The target is an acyltransferase from Micrococcus endophyticus.

Target sequence: MKRLPTLPPKVRARVRAAENRLRSRATGAHVHPTAWVMRSAWIERGATVGAHSFVNRGVEVAAGAVVTRSTEPNGLYAGVPARRVKDLD

Starting minibinder: GKLVRMLADKAFVIFLDLLSIRYDPGDDDEVYKRYLSKLEEIGKNPEVREEVERLIEERSKEIEEIPEVRELVRELVEEVFKVLRKGEESQ

Computed backbone of the complex, before any changes:
């Protein structure tokens, strides 16, 4: 697989905003353009990921949850505001 | 149908994850291979494969508008379509 050289920060931000919009359309979630969604994360329908929030690797954000803070990897987050409710090994 | 669309949307999210691996530094070669294997499995259903390809073509244009990643997006689309079609051939 080919990888690009490091993108300038502004370009990375533009790509991330586009990815967040497209992820929102695909899942029915609401992912803010400045949010960080790491690989292997899954955001369920109706969930919200707020500005500058960080959805870590292997995190699942339950339906209707509102993430407003950073998450630890490999956990299920639920509620408003979202809290870690289960470890997902 | 509704199930076909749900599977195609999940495949599109996989496409986004593959894209991020390509432009963001990290050692994710095994994750990348697992994602491709999932796409190959999804491609075994021709109806789902056609819908996934349609969504990718339609939606990836938004990212393709960013010049610095345009060629990468086009290359990834080609790679993903090849994998999806490989899944169909194995049926």
């Amino acid at each position: 697989m080919k990888r690009l050289p490091t993108l300038p920060p502004k370009v990375r931000a533009r790509v991330r905003a586009a990815e967040n919009r497209l992820r929102s359309r695909a899942t029915g979630a609401h992912v803010h353009p400045t949010a960080w969604v790491m690989r292997s994360a899954w955001i369920e329908r109706g969930a919200t990921v707020g500005a500058h929030s960080f959805v870590n690797r292997g995190v699942e954000v339950a339906a209707g949850a509102v993430v407003t803070r950073s998450t630890e990897p490999n956990g299920l987050y639920a509620g408003v505001p979202a809290r870690r409710v289960k470890d997902l090994d | 149908g509704k199930l076909v669309r749900m599977l195609a949307d999940k495949a599109f999210v996989i496409f986004l994850d593959l894209l991020s691996i390509r432009y963001d530094p990290g050692d994710d070669d095994e994750v990348y291979k697992r994602y491709l294997s999932k796409l190959e499995e999804i491609g075994k259903n021709p109806e789902v494969r056609e819908e996934v390809e349609r969504l990718i073509e339609e939606r990836s244009k938004e990212i393709e508008e960013i010049p610095e990643v345009r060629e990468l997006v086009r290359e990834l689309v080609e790679e993903v379509f090849k994998v999806l079609r490989k899944g169909e051939e194995s049926q």

Every structure and binding outcome here is computed, and none is measured.

## Mutant 1

Where does Arg22Gln + Asp28Gln + Glu62Asp stand against the incumbent, our starting design? It is predicted to fall behind. Binder residue 22 loses its backbone hydrogen bonds with target Lys2 and Leu4, and neutral Gln28 gives up the salt bridge to target Arg39. The shorter Asp62 still pairs with target Arg21 and Arg25, so the glutamines are the likelier culprits.

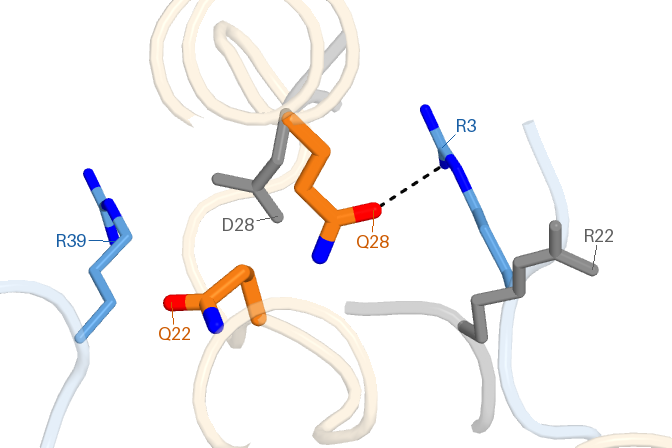
Arg22Gln + Asp28Gln near target Arg3 and Arg39, with the old binder laid onto the new pose, old side chains gray, new ones orange and target residues blue. Each close-up shows one of several predicted models, with close polar atoms joined by dashes; the text counts only contacts that most of the models share.

## Mutant 2

What should we expect from Lys10His + Val13Thr + Arg59Tyr? Binding is likely impaired. His10 and Thr13 still lie against target Trp42, and Tyr59 extends its position's reach from target Leu22 to Arg25 and Ala26. But binder Asp17 loses its salt bridge to target Arg23, and binder Leu16 leaves target Leu22, which may outweigh the gains.

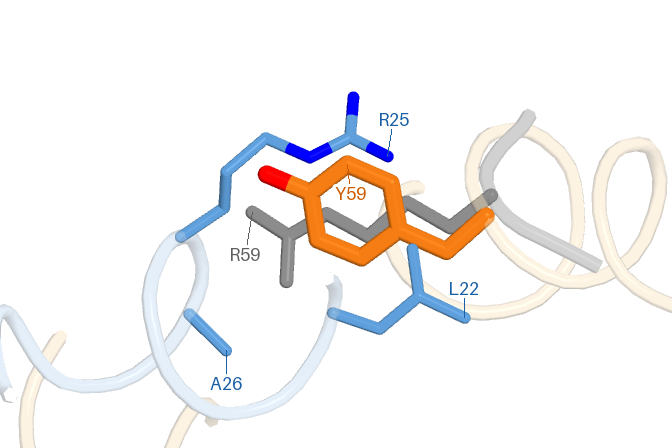
Arg59Tyr beside target Leu22, Arg25 and Ala26.

## Mutant 3

What verdict would you give Leu16Gln + Ser20Trp + Glu68Tyr? Very unfavorable, by prediction, with no reliable bound arrangement. In the incumbent, Leu16 rests on target Leu22 and Arg23, Ser20 makes a backbone hydrogen bond with target Arg39, and Glu68 touches target Val11. Lost hydrophobic packing or crowding by tryptophan could each be responsible.

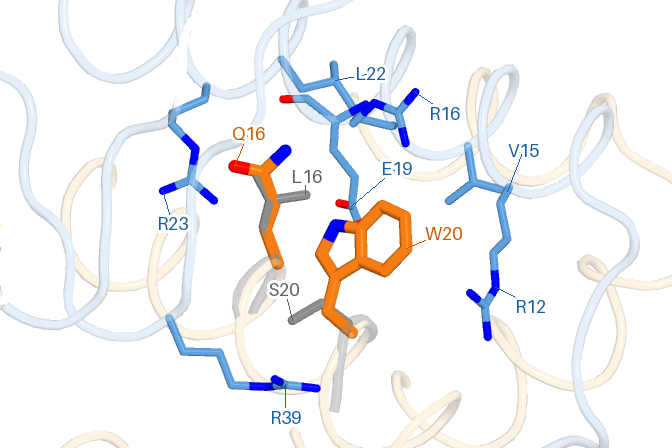
Ser20Trp + Leu16Gln laid onto the incumbent's pose, near target Glu19, Leu22, Arg23 and Arg39.

## Mutant 4

Where would you place Leu7Gln + Val13Gln + Leu72Ile? Far behind, in the predictions. Gln13 and Ile72 keep their predecessors' partners, target Trp42 and Leu4, while binder position 7 has no lasting target contact either way. Binder Asp24 does lose its backbone hydrogen bond to target Arg39. Polar glutamines may unsettle the binder's first helix, but the contacts explain little.

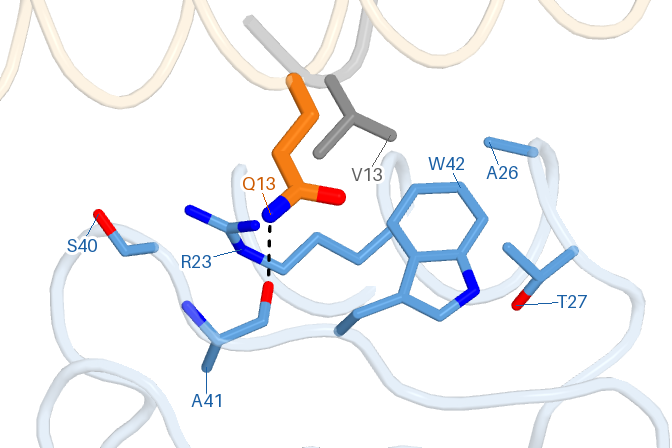
Val13Gln with target Trp42 and its neighbors.

## Mutant 5

What is the outlook for Lys10Trp + Asp29Met + Glu75Asp? We expect weaker binding. Met29, in the second helix, still touches target Met1 but cannot replace aspartate's salt bridge to target Arg3, a plausible cost. Trp10 meets target Trp42 just as lysine does, and Asp75 loses a faint contact with target Lys2.

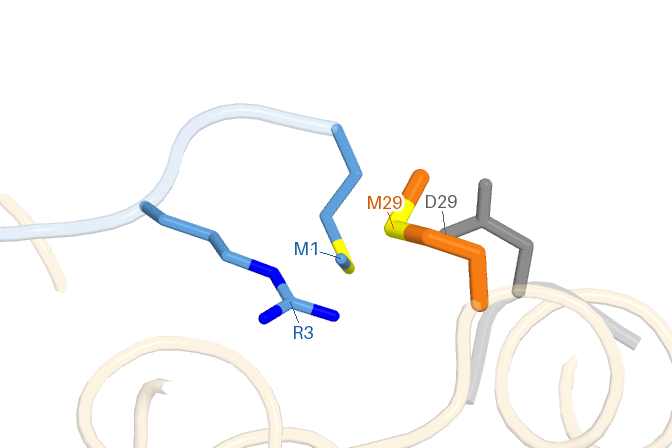
Asp29Met beside target Met1 and Arg3.

## Mutant 6

How would you judge Leu16His + Tyr35Gln? Predicted binding drops sharply, and no convincing complex emerges. The pair removes both the leucine lying on target Leu22 and Arg23 and the tyrosine that hydrogen-bonds to target Ser40. A polar residue at binder position 16 is again suspect, though we cannot separate the replacements.

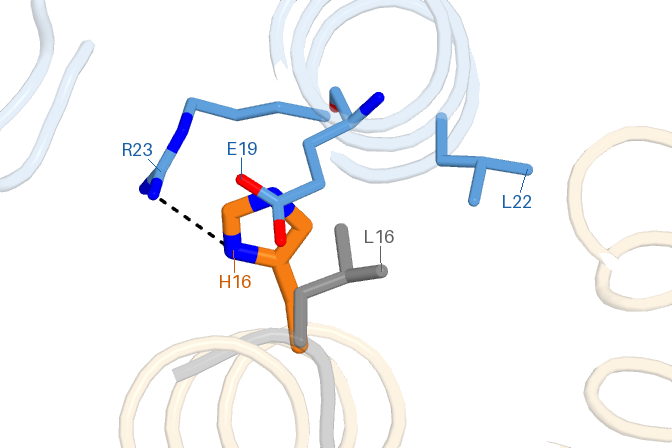
Leu16His near target Glu19, Leu22 and Arg23.

## Mutant 7

Does Lys10Gln + Asp28Asn + Glu75Arg come out ahead, behind or level? Behind, as modelled. Asn28 hydrogen-bonds to target Arg39 but lacks the charge for a salt bridge, and neighboring binder Asp29 loses its pairing with target Arg3. Gln10 only grazes target Trp42, and Arg75, like the glutamate, only grazes target Lys2. This basic patch seems to prefer an acidic partner.

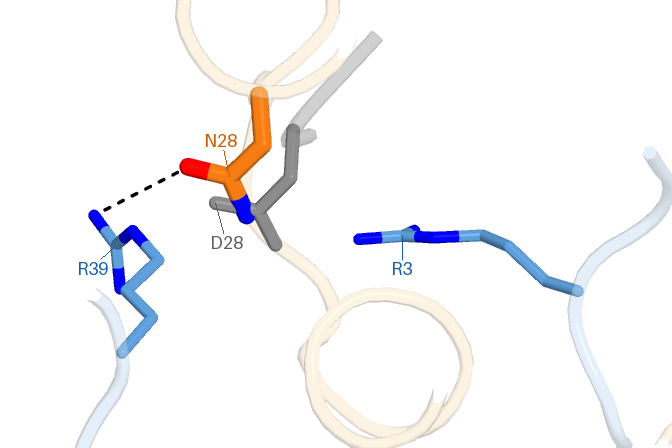
Asp28Asn beside target Arg3 and Arg39.

## Mutant 8

What do you expect of Asp9Tyr + Phe12Tyr? Binding is likely much impaired. These first-helix positions keep their respective partners, target Ala26 and Leu22, though binder Arg22 loses its hydrogen bond to target Lys2. Extra bulk or a hydroxyl may suit this nonpolar surface poorly, but the contacts hardly account for so large a drop.

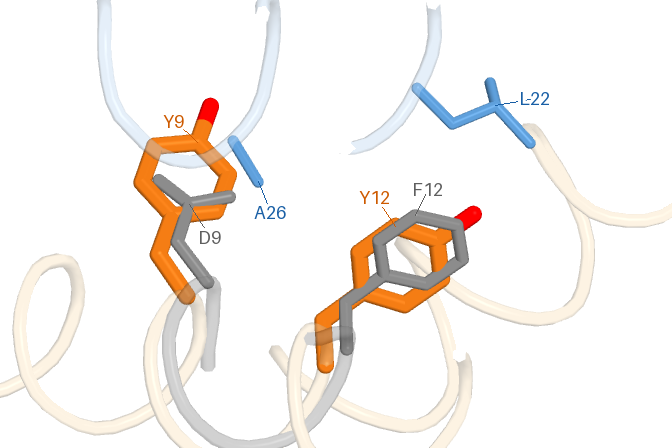
Asp9Tyr + Phe12Tyr against target Ala26 and Leu22.

## Mutant 9

And your verdict on Arg22Tyr + Glu62Asp + Ile66Asp? Strongly unfavorable in the model, and the binder shifts. Tyr22 trades backbone hydrogen bonds for packing against target Leu4, Leu7 and Val15. Asp66 gains a salt bridge to target Arg14 but leaves Val15, while Asp62 loses its bridges to target Arg21 and Arg25. The new contacts apparently cannot repay the old.

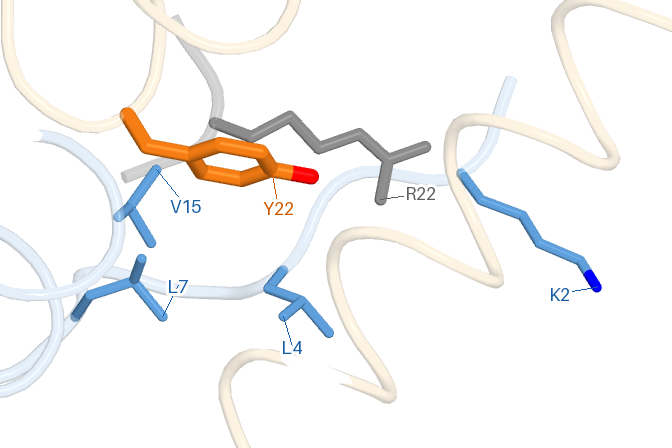
Arg22Tyr near target Lys2, Leu4, Leu7 and Val15, with the old binder laid onto the new pose.

## Mutant 10

Where does Val13Ala + Leu19Ile + Asp28Gly land? It is predicted to trail badly. Ala13 still touches target Trp42, with less surface to offer, and Ile19 brushes target Glu19 as leucine does. Gly28 abandons target Arg39, which pairs with binder Asp27 instead. Thinner packing and a more flexible loop may both contribute.

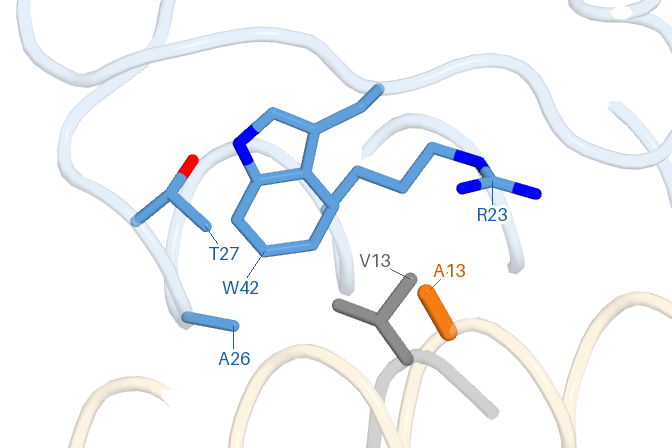
Val13Ala near target Arg23, Ala26, Thr27 and Trp42.

## Mutant 11

What outcome would you forecast for Asp9Lys + Leu19Asn? Much weaker predicted binding, with the binder displaced. Lys9 nearly loses target Ala26, Asn19 loses a slight contact with target Glu19, and binder Arg22 lets go of the target's backbone. Lysine may be repelled by this arginine-rich surface, and Leu19 may support the binder's own fold.

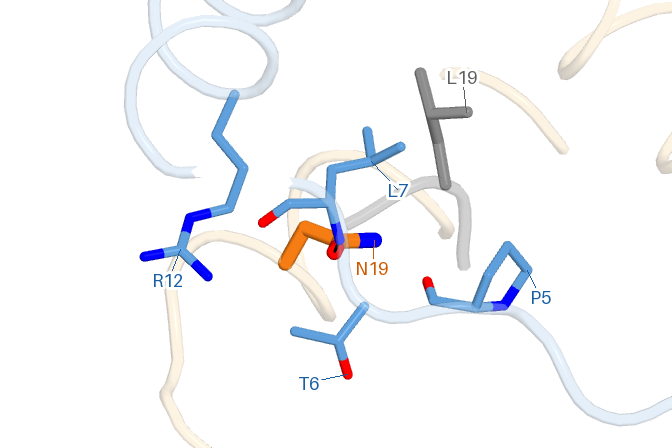
Leu19Asn near target Pro5, Thr6, Leu7 and Arg12, with the old binder laid onto the new pose.

## Mutant 12

How do you rate Leu19Gln + Ile21Val? Very unfavorably: the prediction finds no dependable binding position. Valine shortens a side chain that lies against target Met1 and Arg39. Binder Leu19 scarcely meets the target, yet each mutant replacing it fares badly, hinting at a structural role, although it never changes alone.

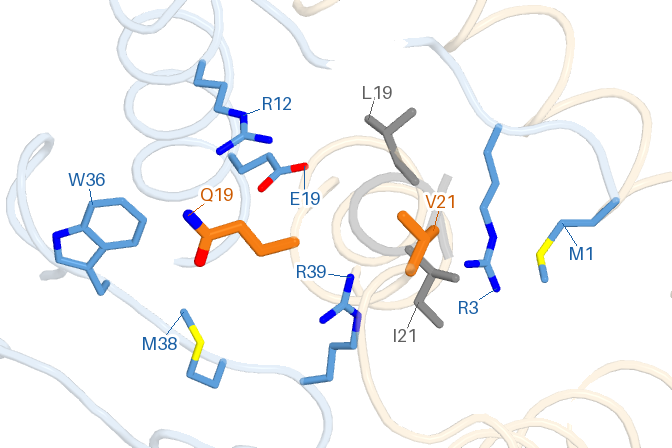
Ile21Val + Leu19Gln laid onto the incumbent's pose, near target Met1, Glu19 and Arg39.

## Mutant 13

Where does Val31Leu + Glu75Arg stand? It is predicted to move ahead, and becomes the incumbent. Valine makes no lasting target contact, whereas the longer Leu31 reaches from the second helix to target Arg39, whose hydrocarbon stem can accept nonpolar packing. Binder Ser20 also gains a hydrogen bond to that arginine. Arg75 loses glutamate's faint contact with target Lys2 and also appears in a weaker mutant, so leucine is the likelier, though unproven, contributor.

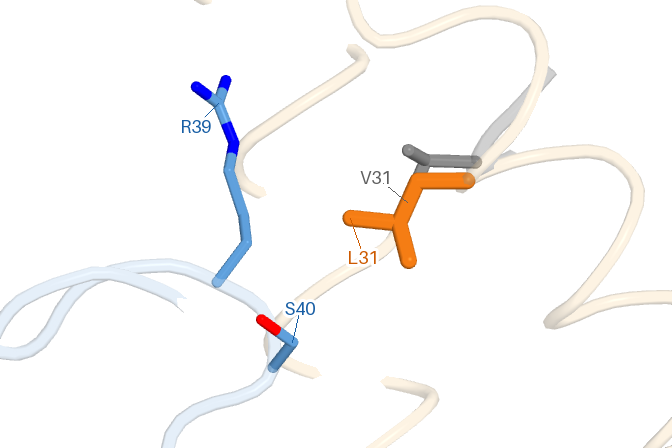
Val31Leu beside target Arg39 and Ser40.

## Mutant 14

What should Asp17Tyr + Glu68Tyr do against this new incumbent? It likely impairs binding severely. Tyr17 stays against target Arg39 and moves its hydrogen bond from the backbone of target Ser40 to Ala41, but forfeits the salt bridge to Arg23. Tyr68 adds target Pro8 to its Val11 contact. Removing acids opposite a basic target probably costs more than the rings return.

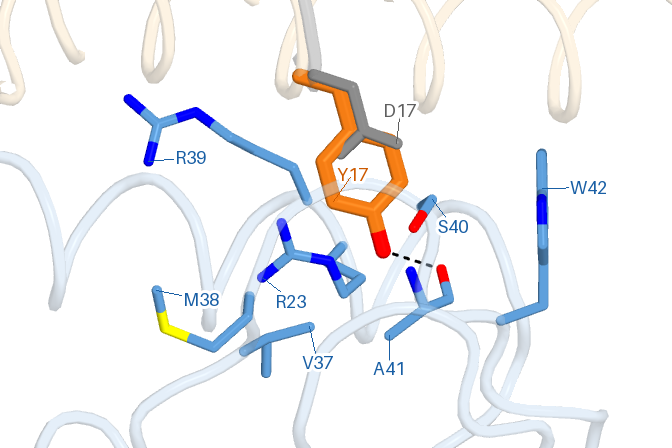
Asp17Tyr among target Arg23, Arg39, Ser40 and Ala41.

## Mutant 15

What is your verdict on Leu16Arg + Asp24Glu? Predicted binding falls steeply, with no trustworthy complex. Arginine brings positive charge to where leucine rests on target Leu22 and Arg23, while glutamate lengthens the loop acid that pairs with target Arg12. As with glutamine and histidine, we can infer that position 16 tolerates polarity poorly.

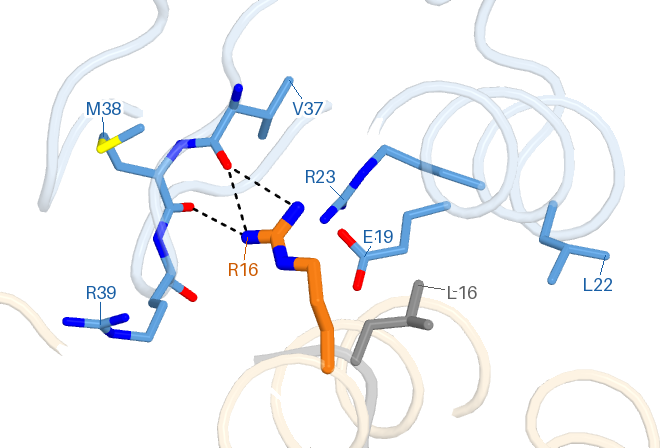
Leu16Arg near target Glu19, Leu22 and Arg23.

## Mutant 16

Where would you rank Asp9Asn + Ser20Gln + Tyr23Leu? Ahead, by prediction, so it becomes the incumbent. Gln20 reaches beyond serine's sole partner, target Arg39, hydrogen-bonding to target Glu19 and the backbones of Val37 and Arg39 while lying against Met38. Leu23 gives up tyrosine's hydrogen bond to target Glu19 and most of its packing on Leu7 and Val15. Asn9 stays on target Ala26.

Elsewhere, binder Asp28 gains a salt bridge to target Arg57, while binder Asp24 loses its bridge to target Arg12. Glutamine's long, flexible amide plausibly drives the gain, but no mutant isolates it.

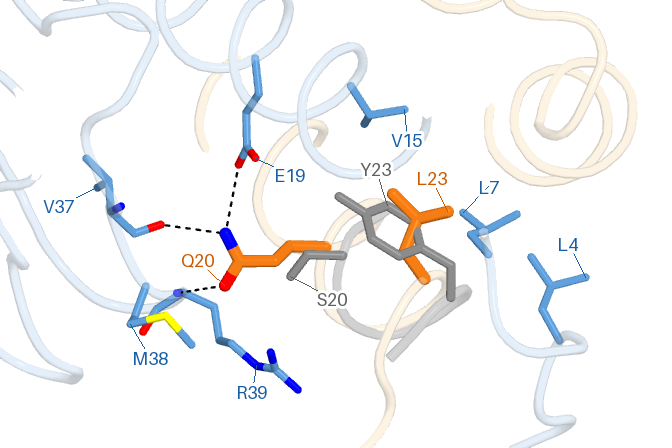
Tyr23Leu + Ser20Gln among target Leu7, Val15, Glu19, Val37, Met38 and Arg39.

## Mutant 17

What do you anticipate from Phe12Trp + Pro25Ile? Binding is likely impaired. Trp12 keeps target Leu22, but Ile25 loses proline's light contacts with the target's N-terminus and Arg39. Binder Asp24 regains target Arg12 but loses its backbone bond to Arg39, and binder Asp28 loses target Arg57. Proline's rigidity may help position this acidic loop.

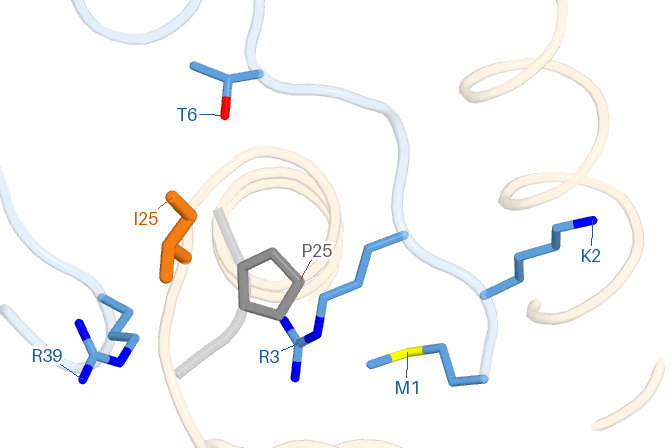
Pro25Ile near target Met1, Lys2, Arg3 and Arg39.

## The best design

Mutant 16 is the best overall, carrying Asp9Asn + Ser20Gln + Tyr23Leu + Val31Leu + Glu75Arg. It is predicted to bind far better than the start, through a confidently modelled interface.

Final sequence: GKLVRMLANKAFVIFLDLLQIRLDPGDDDELYKRYLSKLEEIGKNPEVREEVERLIEERSKEIEEIPEVRELVRRLVEEVFKVLRKGEESQ

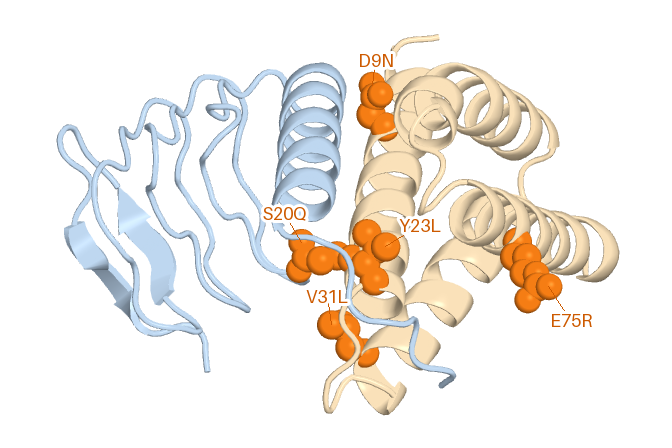
The final complex, with the target pale blue, the binder pale orange and side chains that differ from the start as orange spheres.

So what does this target want? The predictions favor nonpolar packing along its helical face: binder Phe12, Leu16 and Ile63 on target Leu22, and binder Ile66 and Val69 on target Val15. Binder Val13 covers target Trp42. Around target Arg39, they favor binder Ile21 and Leu31 for packing and Gln20 for hydrogen bonds, with Tyr35 bonding to nearby target Ser40. They also favor acids facing the target's arginines: binder Asp17 at Arg23, Asp28 at Arg39 and Arg57, and Glu62 at Arg21 and Arg25.

Because replacements always come in groups, the cautions are inferences. The predictions favor keeping those acids and binder Leu19 and Pro25, and avoiding polar residues at binder positions 13 and 16, larger rings at 12, and tyrosine or lysine at 9.